# Editing a nanobody against ribosomal protein bS16

The target is bacterial small ribosomal subunit protein bS16: MVKIRLRRMGSKFRPVYKIVAADARAPRDGKFIEALGHYNPNSKELVLNKELVEKWLSQGAKPTDTVANLLKKQK

The starting binder is a 125-residue nanobody: EVQLVESGGGLVQPGGSLRLSCAASGFDFAGYGMSWVRQAPGKGLEWIGRILKWHYTDYNPSLKSLVTISRDNSKNTLYLQMNSLRAEDTATYYCAKGRGIGGGGGGGLDGLDYWGQGTTVTVSS

The predicted pose of the binder on its target:
Amino acid sequence: MVKIRLRRMGSKFRPVYKIVAADARAPRDGKFIEALGHYNPNSKELVLNKELVEKWLSQGAKPTDTVANLLKKQK
Amino acid sequence: EVQLVESGGGLVQPGGSLRLSCAASGFDFAGYGMSWVRQAPGKGLEWIGRILKWHYTDYNPSLKSLVTISRDNSKNTLYLQMNSLRAEDTATYYCAKGRGIGGGGGGGLDGLDYWGQGTTVTVSS
């Protein structure tokens, strides 16, 4: 099963997340299939490749609750 | 309460075109994938296709050349354009809401939680 989830990146002084399609069995911060965007929780900046996100959703990928909430807020 | 109201059905000649509308209310329409489904008289449900939040579309391969799904999120309205209609396209056409951003599953009715009452299209001379 493919998930769309946050992958932790950056240092402890600059925490940033990549939004990725990944196998559900892979570690959160491990190997992933495709990058779909990034999210900075401090600045609230969210960047998405909307076409790729929707392609993965159409193929049955399941966003985590956190990612699903981010996607709903994005225009 | 979620409501979906289809309109635009009627009698059309073979080879003709028709655009159906689905007016949505009672939920944040722009946040959900939406599907069109049809049922010919005496037959089972046939999934036509879907459209996701940011307009990605996905169609039943057997119908892909005949249909186009679009949406206007500012009007809470889903559309189905049908072209080159044939007698076998006579059916009741339903719009249906997906449970989440992904809408209904590929080729299937799974993941559709609310349905309209349908609008009837008759293709006949």

The site spans a helical stretch of the target from K50 to S58, nearby L48 on a strand, and the end of the chain from L71 to K75. The nanobody meets it mainly through its CDR2 loop, joined by I101 from CDR3. Numbering runs sequentially along each chain rather than following an antibody scheme.

All structures here are computer models, and the binding effects are predicted from them, not measured.

## Round 1: W54D

If we introduce W54D in CDR2, should we expect a better binder? No, expect a steep decline. The tryptophan lies against target L48, K50, V53, E54, L71, Q74 and K75, and hydrogen-bonds to the K75 backbone. With aspartate, no reliable binding arrangement emerges, probably because a small, charged group cannot cover this partly greasy surface.

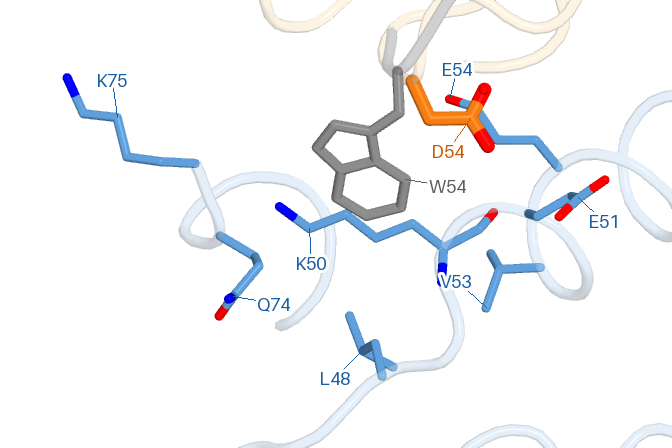
W54D laid onto the earlier pose, with the old side chain gray, the new one orange and target residues, including L48, V53 and E54, blue. Only one of the repeated predictions is pictured each time, with dashes for its possible hydrogen bonds; the discussion ignores those that don't recur across predictions.

## Round 2: K53I

Which way does K53I, next door, move binding? Sharply downward, the prediction says. Isoleucine keeps the backbone hydrogen bond to target E54 and adds packing against L71, but loses lysine's bond to the Q74 backbone. Binder W54 also loses its bond to target K75, suggesting that lysine helps secure the target's tail.

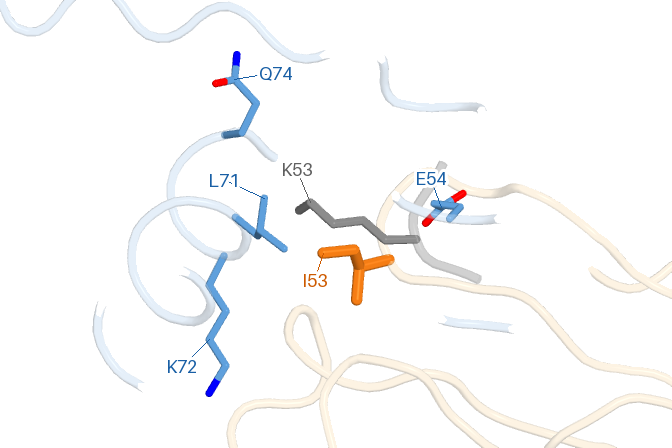
K53I beside target E54, L71, K72 and Q74.

## Round 3: K53Y

Would K53Y bind less well than the starting design? Yes, far less well in the prediction. Lysine's links to target E54 and Q74 give way to a complex too uncertain to interpret. Tyrosine, like isoleucine, lacks the flexible, positively charged tip that seems to suit the target's backbone here.

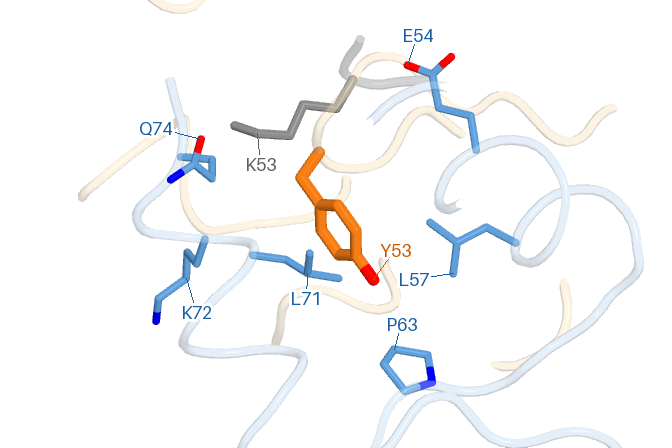
K53Y with target residues including E54, L71 and Q74.

## Round 4: L52H

Can we make L52H in CDR2 without losing binding? No, predicted binding drops heavily. Leucine rests against target E54, whereas the histidine variant finds no convincing placement. A polar ring may be costly to bury here.

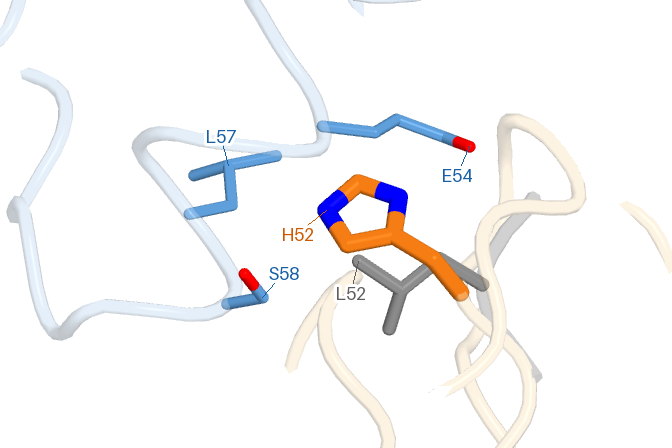
L52H laid onto the earlier pose, near target E54, L57 and S58.

## Round 5: Y56R

Should we expect Y56R in CDR2 to improve the binder? Yes, an improvement is predicted, and the edit carries forward. Like tyrosine, arginine lies along target E54, K55 and S58, hydrogen-bonding to S58 and, through its backbone, to E54. Binder D58 gains a hydrogen bond to target S58. That bond may explain the gain, perhaps helped by a positive charge near acidic E54.

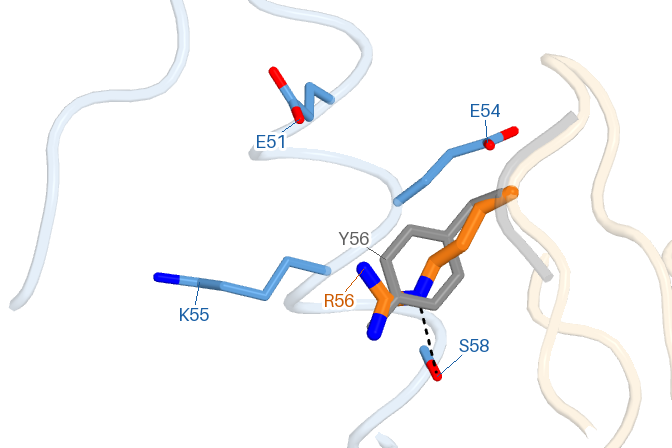
Y56R alongside target E51, E54, K55 and S58.

## Round 6: G106L

In which direction does G106L in CDR3 shift binding? Predicted binding goes down. Glycine only grazes target S58, Q59 and G60, and leucine merely brushes S58 and G60. Binder R50 loses its hydrogen bond to the target's S58 backbone, while binder K53 gains one to the L71 backbone. The loop may need glycine's flexibility.

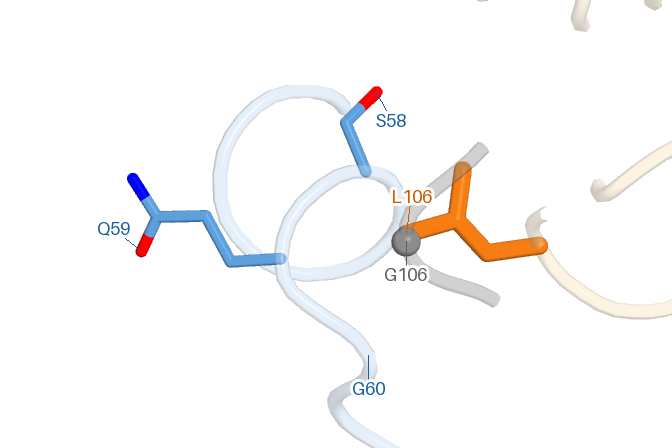
G106L near target S58, Q59 and G60.

## Round 7: L52F

Would L52F bind less well than the best design so far? No, it is predicted to bind better, and it joins Y56R. Where leucine meets only target E54, phenylalanine also reaches L57 and S58. Binder K53 trades its hydrogen bond to target E54 for one to the L71 backbone, and binder R50 loses its bond to S58. The wider packing is a tempting explanation, but these shifts leave the cause open.

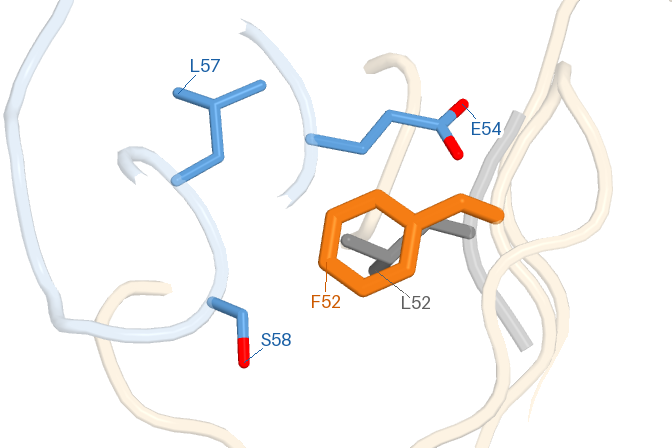
L52F against target E54, L57 and S58.

## Round 8: G107Y

Can we add G107Y in CDR3 without giving up binding? Yes, binding is expected to hold steady. Neither residue makes lasting contact with the target. Binder R50 regains its bond to the target's S58 backbone, but with no overall gain the edit is left behind.

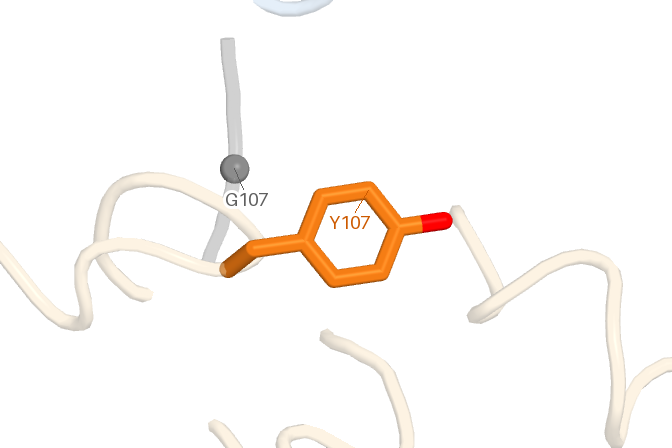
G107Y with the old binder laid onto the new pose and no target residue close enough to draw.

## Round 9: F52A

If we introduce F52A, should the binder improve? No, expect no meaningful change, so F52 stays. Alanine still touches target E54 but gives up L57 and S58, and binder D58 loses its bond to S58. In possible compensation, binder K53 recovers its backbone bond to target E54, and binder D110 forms a salt bridge with target K62. A large ring appears optional here.

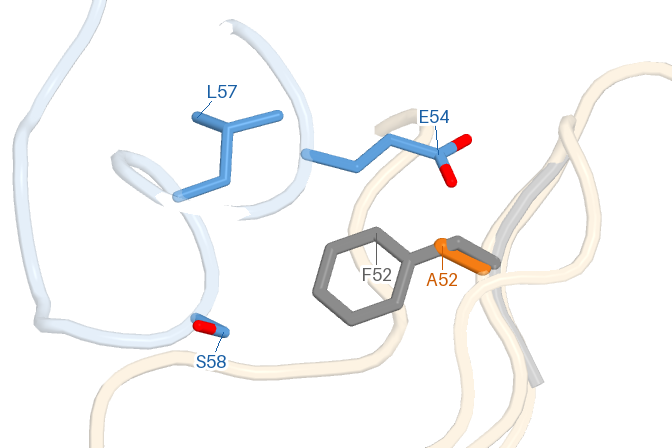
F52A beside target E54, L57 and S58.

## Round 10: H55N

Does H55N in CDR2 push binding up or down? Neither, by the prediction, and H55 remains. Although its backbone bonds to target E54 in the starting design, histidine now only skims that residue, as does asparagine. This side chain seems to contribute little.

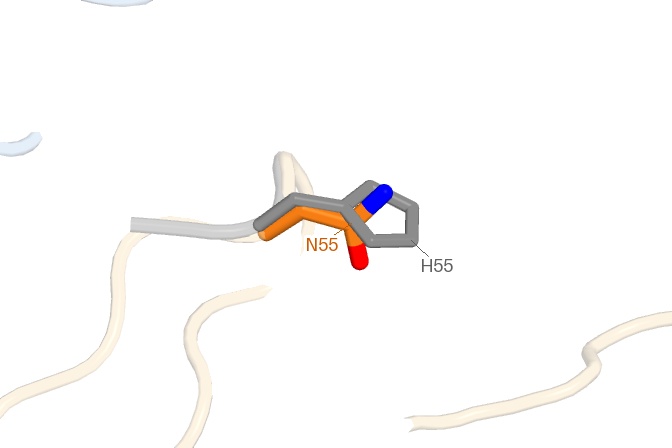
H55N, with no target residue close enough to draw.

## Round 11: I101Q

Would I101Q in CDR3 weaken binding? Yes, a large loss is predicted. Isoleucine nestles against target L57 and L71, while the glutamine variant cannot be placed with confidence. A polar amide is probably a poor partner for these leucines.

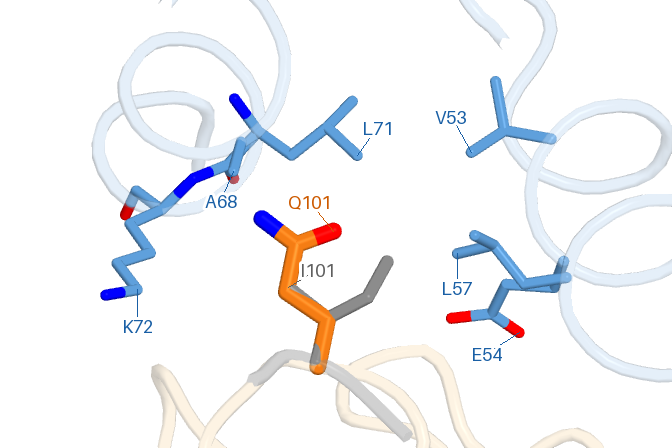
I101Q laid onto the earlier pose, among target residues including L57 and L71.

## Round 12: W54E

Is W54E a safe edit for binding? No, expect a severe drop. Tryptophan covers target L48, V53, L71 and their neighbors, but glutamate yields no trustworthy complex. Though longer than aspartate, it likely poses the same problem of charge against nonpolar side chains.

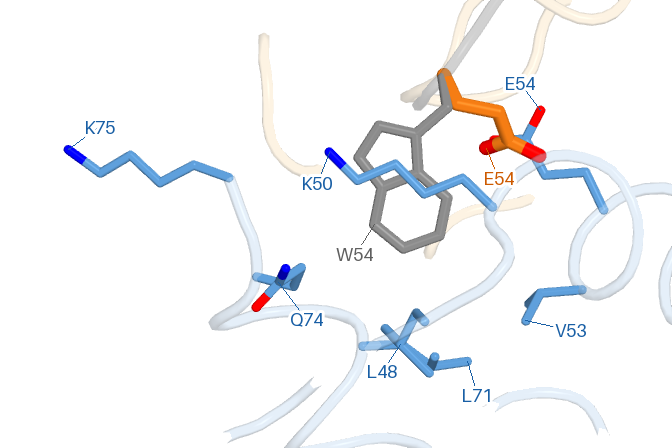
W54E laid onto the earlier pose, with target residues including L48, V53 and L71.

## Round 13: W54L

Should we expect a gain from W54L? No, expect a large decline. Leucine is nonpolar, yet it too leaves the binder without a dependable fit. Greasiness alone seems insufficient: leucine has neither tryptophan's broad ring nor its ring NH to offer the target's K75 backbone.

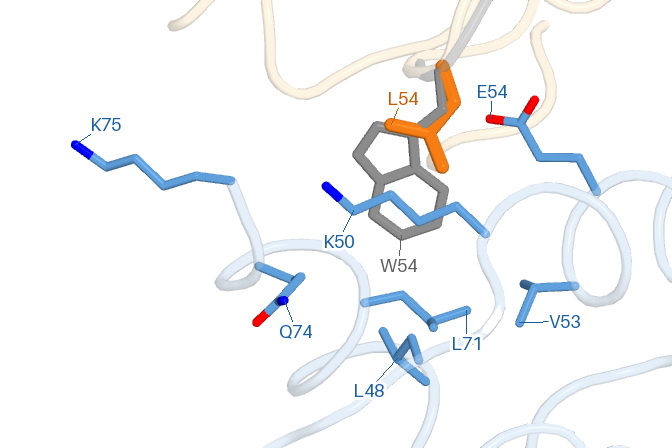
W54L laid onto the earlier pose, with target residues including V53, L71 and K75.

## Round 14: G33T

Which way does binding go with G33T in CDR1? Upward in the prediction, so the edit is kept. Neither glycine nor threonine steadily touches the target. Binder R50 and K53 regain their bonds to target S58 and E54 respectively, while K53 loses its bond to target L71 and binder I101 leaves target L57. The effect looks indirect, perhaps through the shape of neighboring loops.

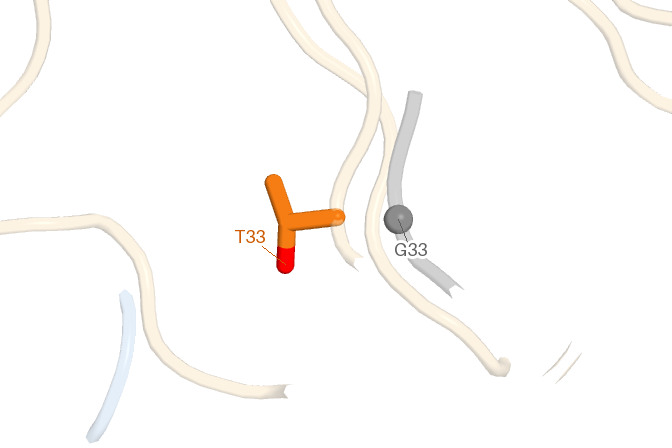
G33T, with no target residue near enough to show.

## Round 15: W54D

Would W54D, made in this newer background, bind less well than the best design so far? Yes, predicted binding is far weaker. Tryptophan still spans the patch around target V53 and L71, and aspartate again gives no credible arrangement. The accumulated edits apparently cannot replace that anchor.

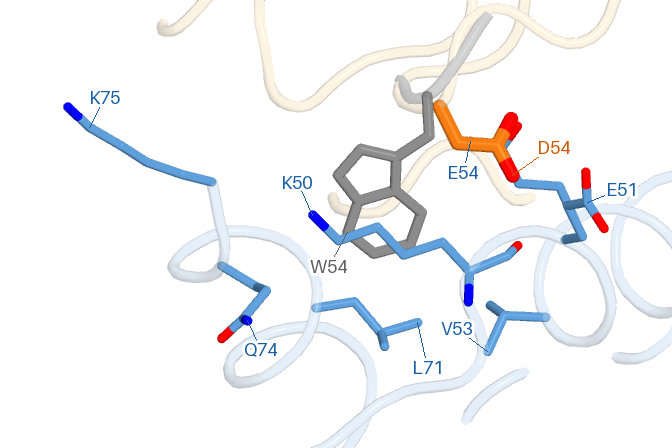
W54D laid onto the earlier pose, near target residues including V53, E54 and L71.

## Round 16: F52K

Can we swap in F52K without worrying about binding? No, a major loss is expected. Phenylalanine sits against target E54, L57 and S58, whereas lysine leaves the binder's placement uncertain despite the nearby acid. Taken with histidine, leucine and alanine, this suggests that nonpolar character matters more than size.

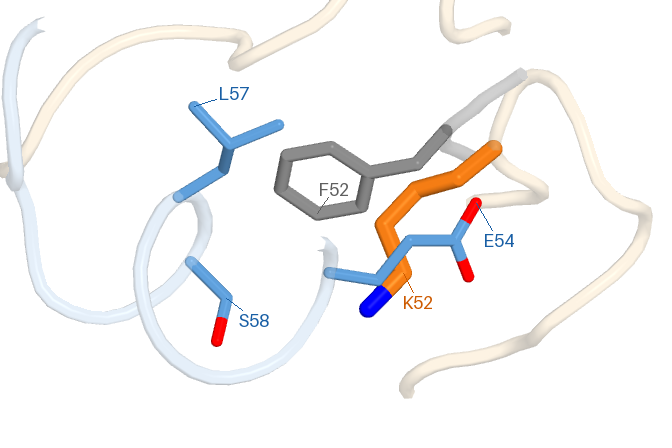
F52K near target E54, L57 and S58.

## Round 17: D58P

Is D58P in CDR2 likely to improve the binder? No, expect it to fare much worse. Aspartate hydrogen-bonds to target S58, which proline hardly reaches. Binder R50 also loses its bond to that serine, and binder R56 its packing there. Proline's rigid ring may distort the backbone supporting this network.

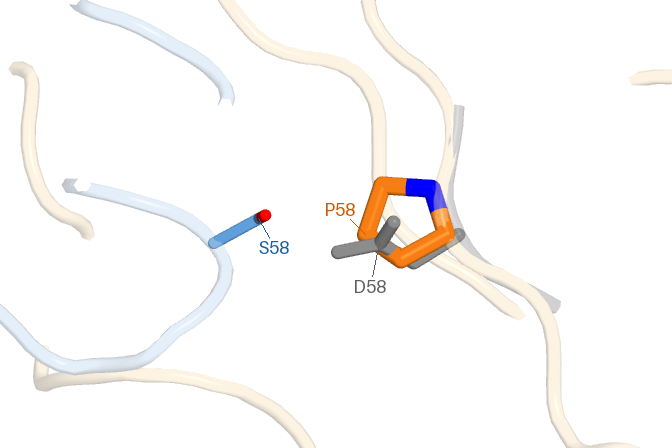
D58P beside target S58.

## Round 18: Y32E

Where does Y32E in CDR1 take binding? Downward, according to the prediction. Tyrosine hydrogen-bonds to target K72, while glutamate makes no stable contact, although binder I101 returns to target L57. Glutamate's charge suits lysine, but it may lack the reach.

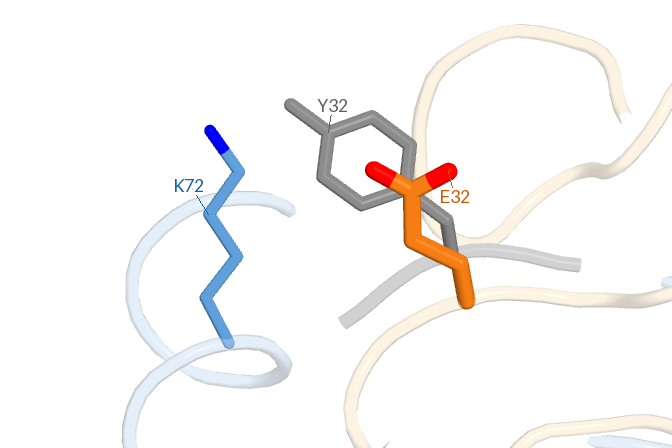
Y32E beside target K72.

## The resulting design

The best design overall carries G33T, L52F and Y56R. It has a confidently modelled interface and is predicted to bind far better than the start.

Its sequence is: EVQLVESGGGLVQPGGSLRLSCAASGFDFAGYTMSWVRQAPGKGLEWIGRIFKWHRTDYNPSLKSLVTISRDNSKNTLYLQMNSLRAEDTATYYCAKGRGIGGGGGGGLDGLDYWGQGTTVTVSS

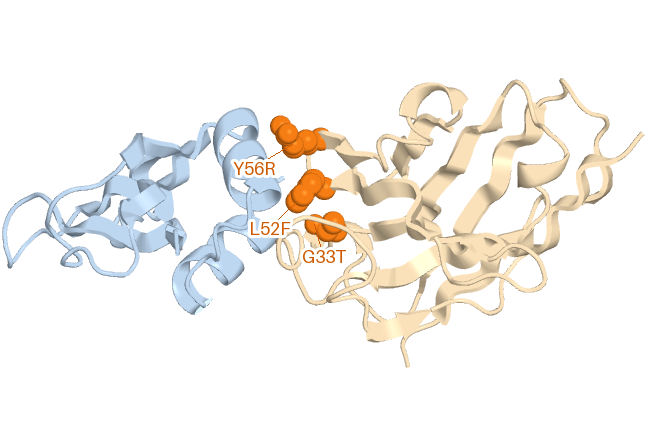
The final complex, with the target pale blue, the binder pale orange and the side chains that differ from the start as orange spheres.

## What this target wants from a binder

The predictions favor an interface built around CDR2. Binder position 54 wants tryptophan against target L48, V53 and L71, and position 53 wants lysine to hydrogen-bond with the backbone of the target's tail. Position 52 prefers a nonpolar side chain, with phenylalanine and alanine about equal. Arginine is favored over tyrosine at 56, where it joins binder R50 and D58 in bonding to target S58.

Beyond CDR2, the models favor nonpolar I101 against target L71, Y32 within reach of target K72, and threonine at 33, apparently as indirect support. Binder positions 55 and 107 tolerate the edits tried.

The predictions argue against replacing the binder's W54 or K53, and against polar or charged side chains at 52 or 101, proline at 58, glutamate at 32 and leucine at 106.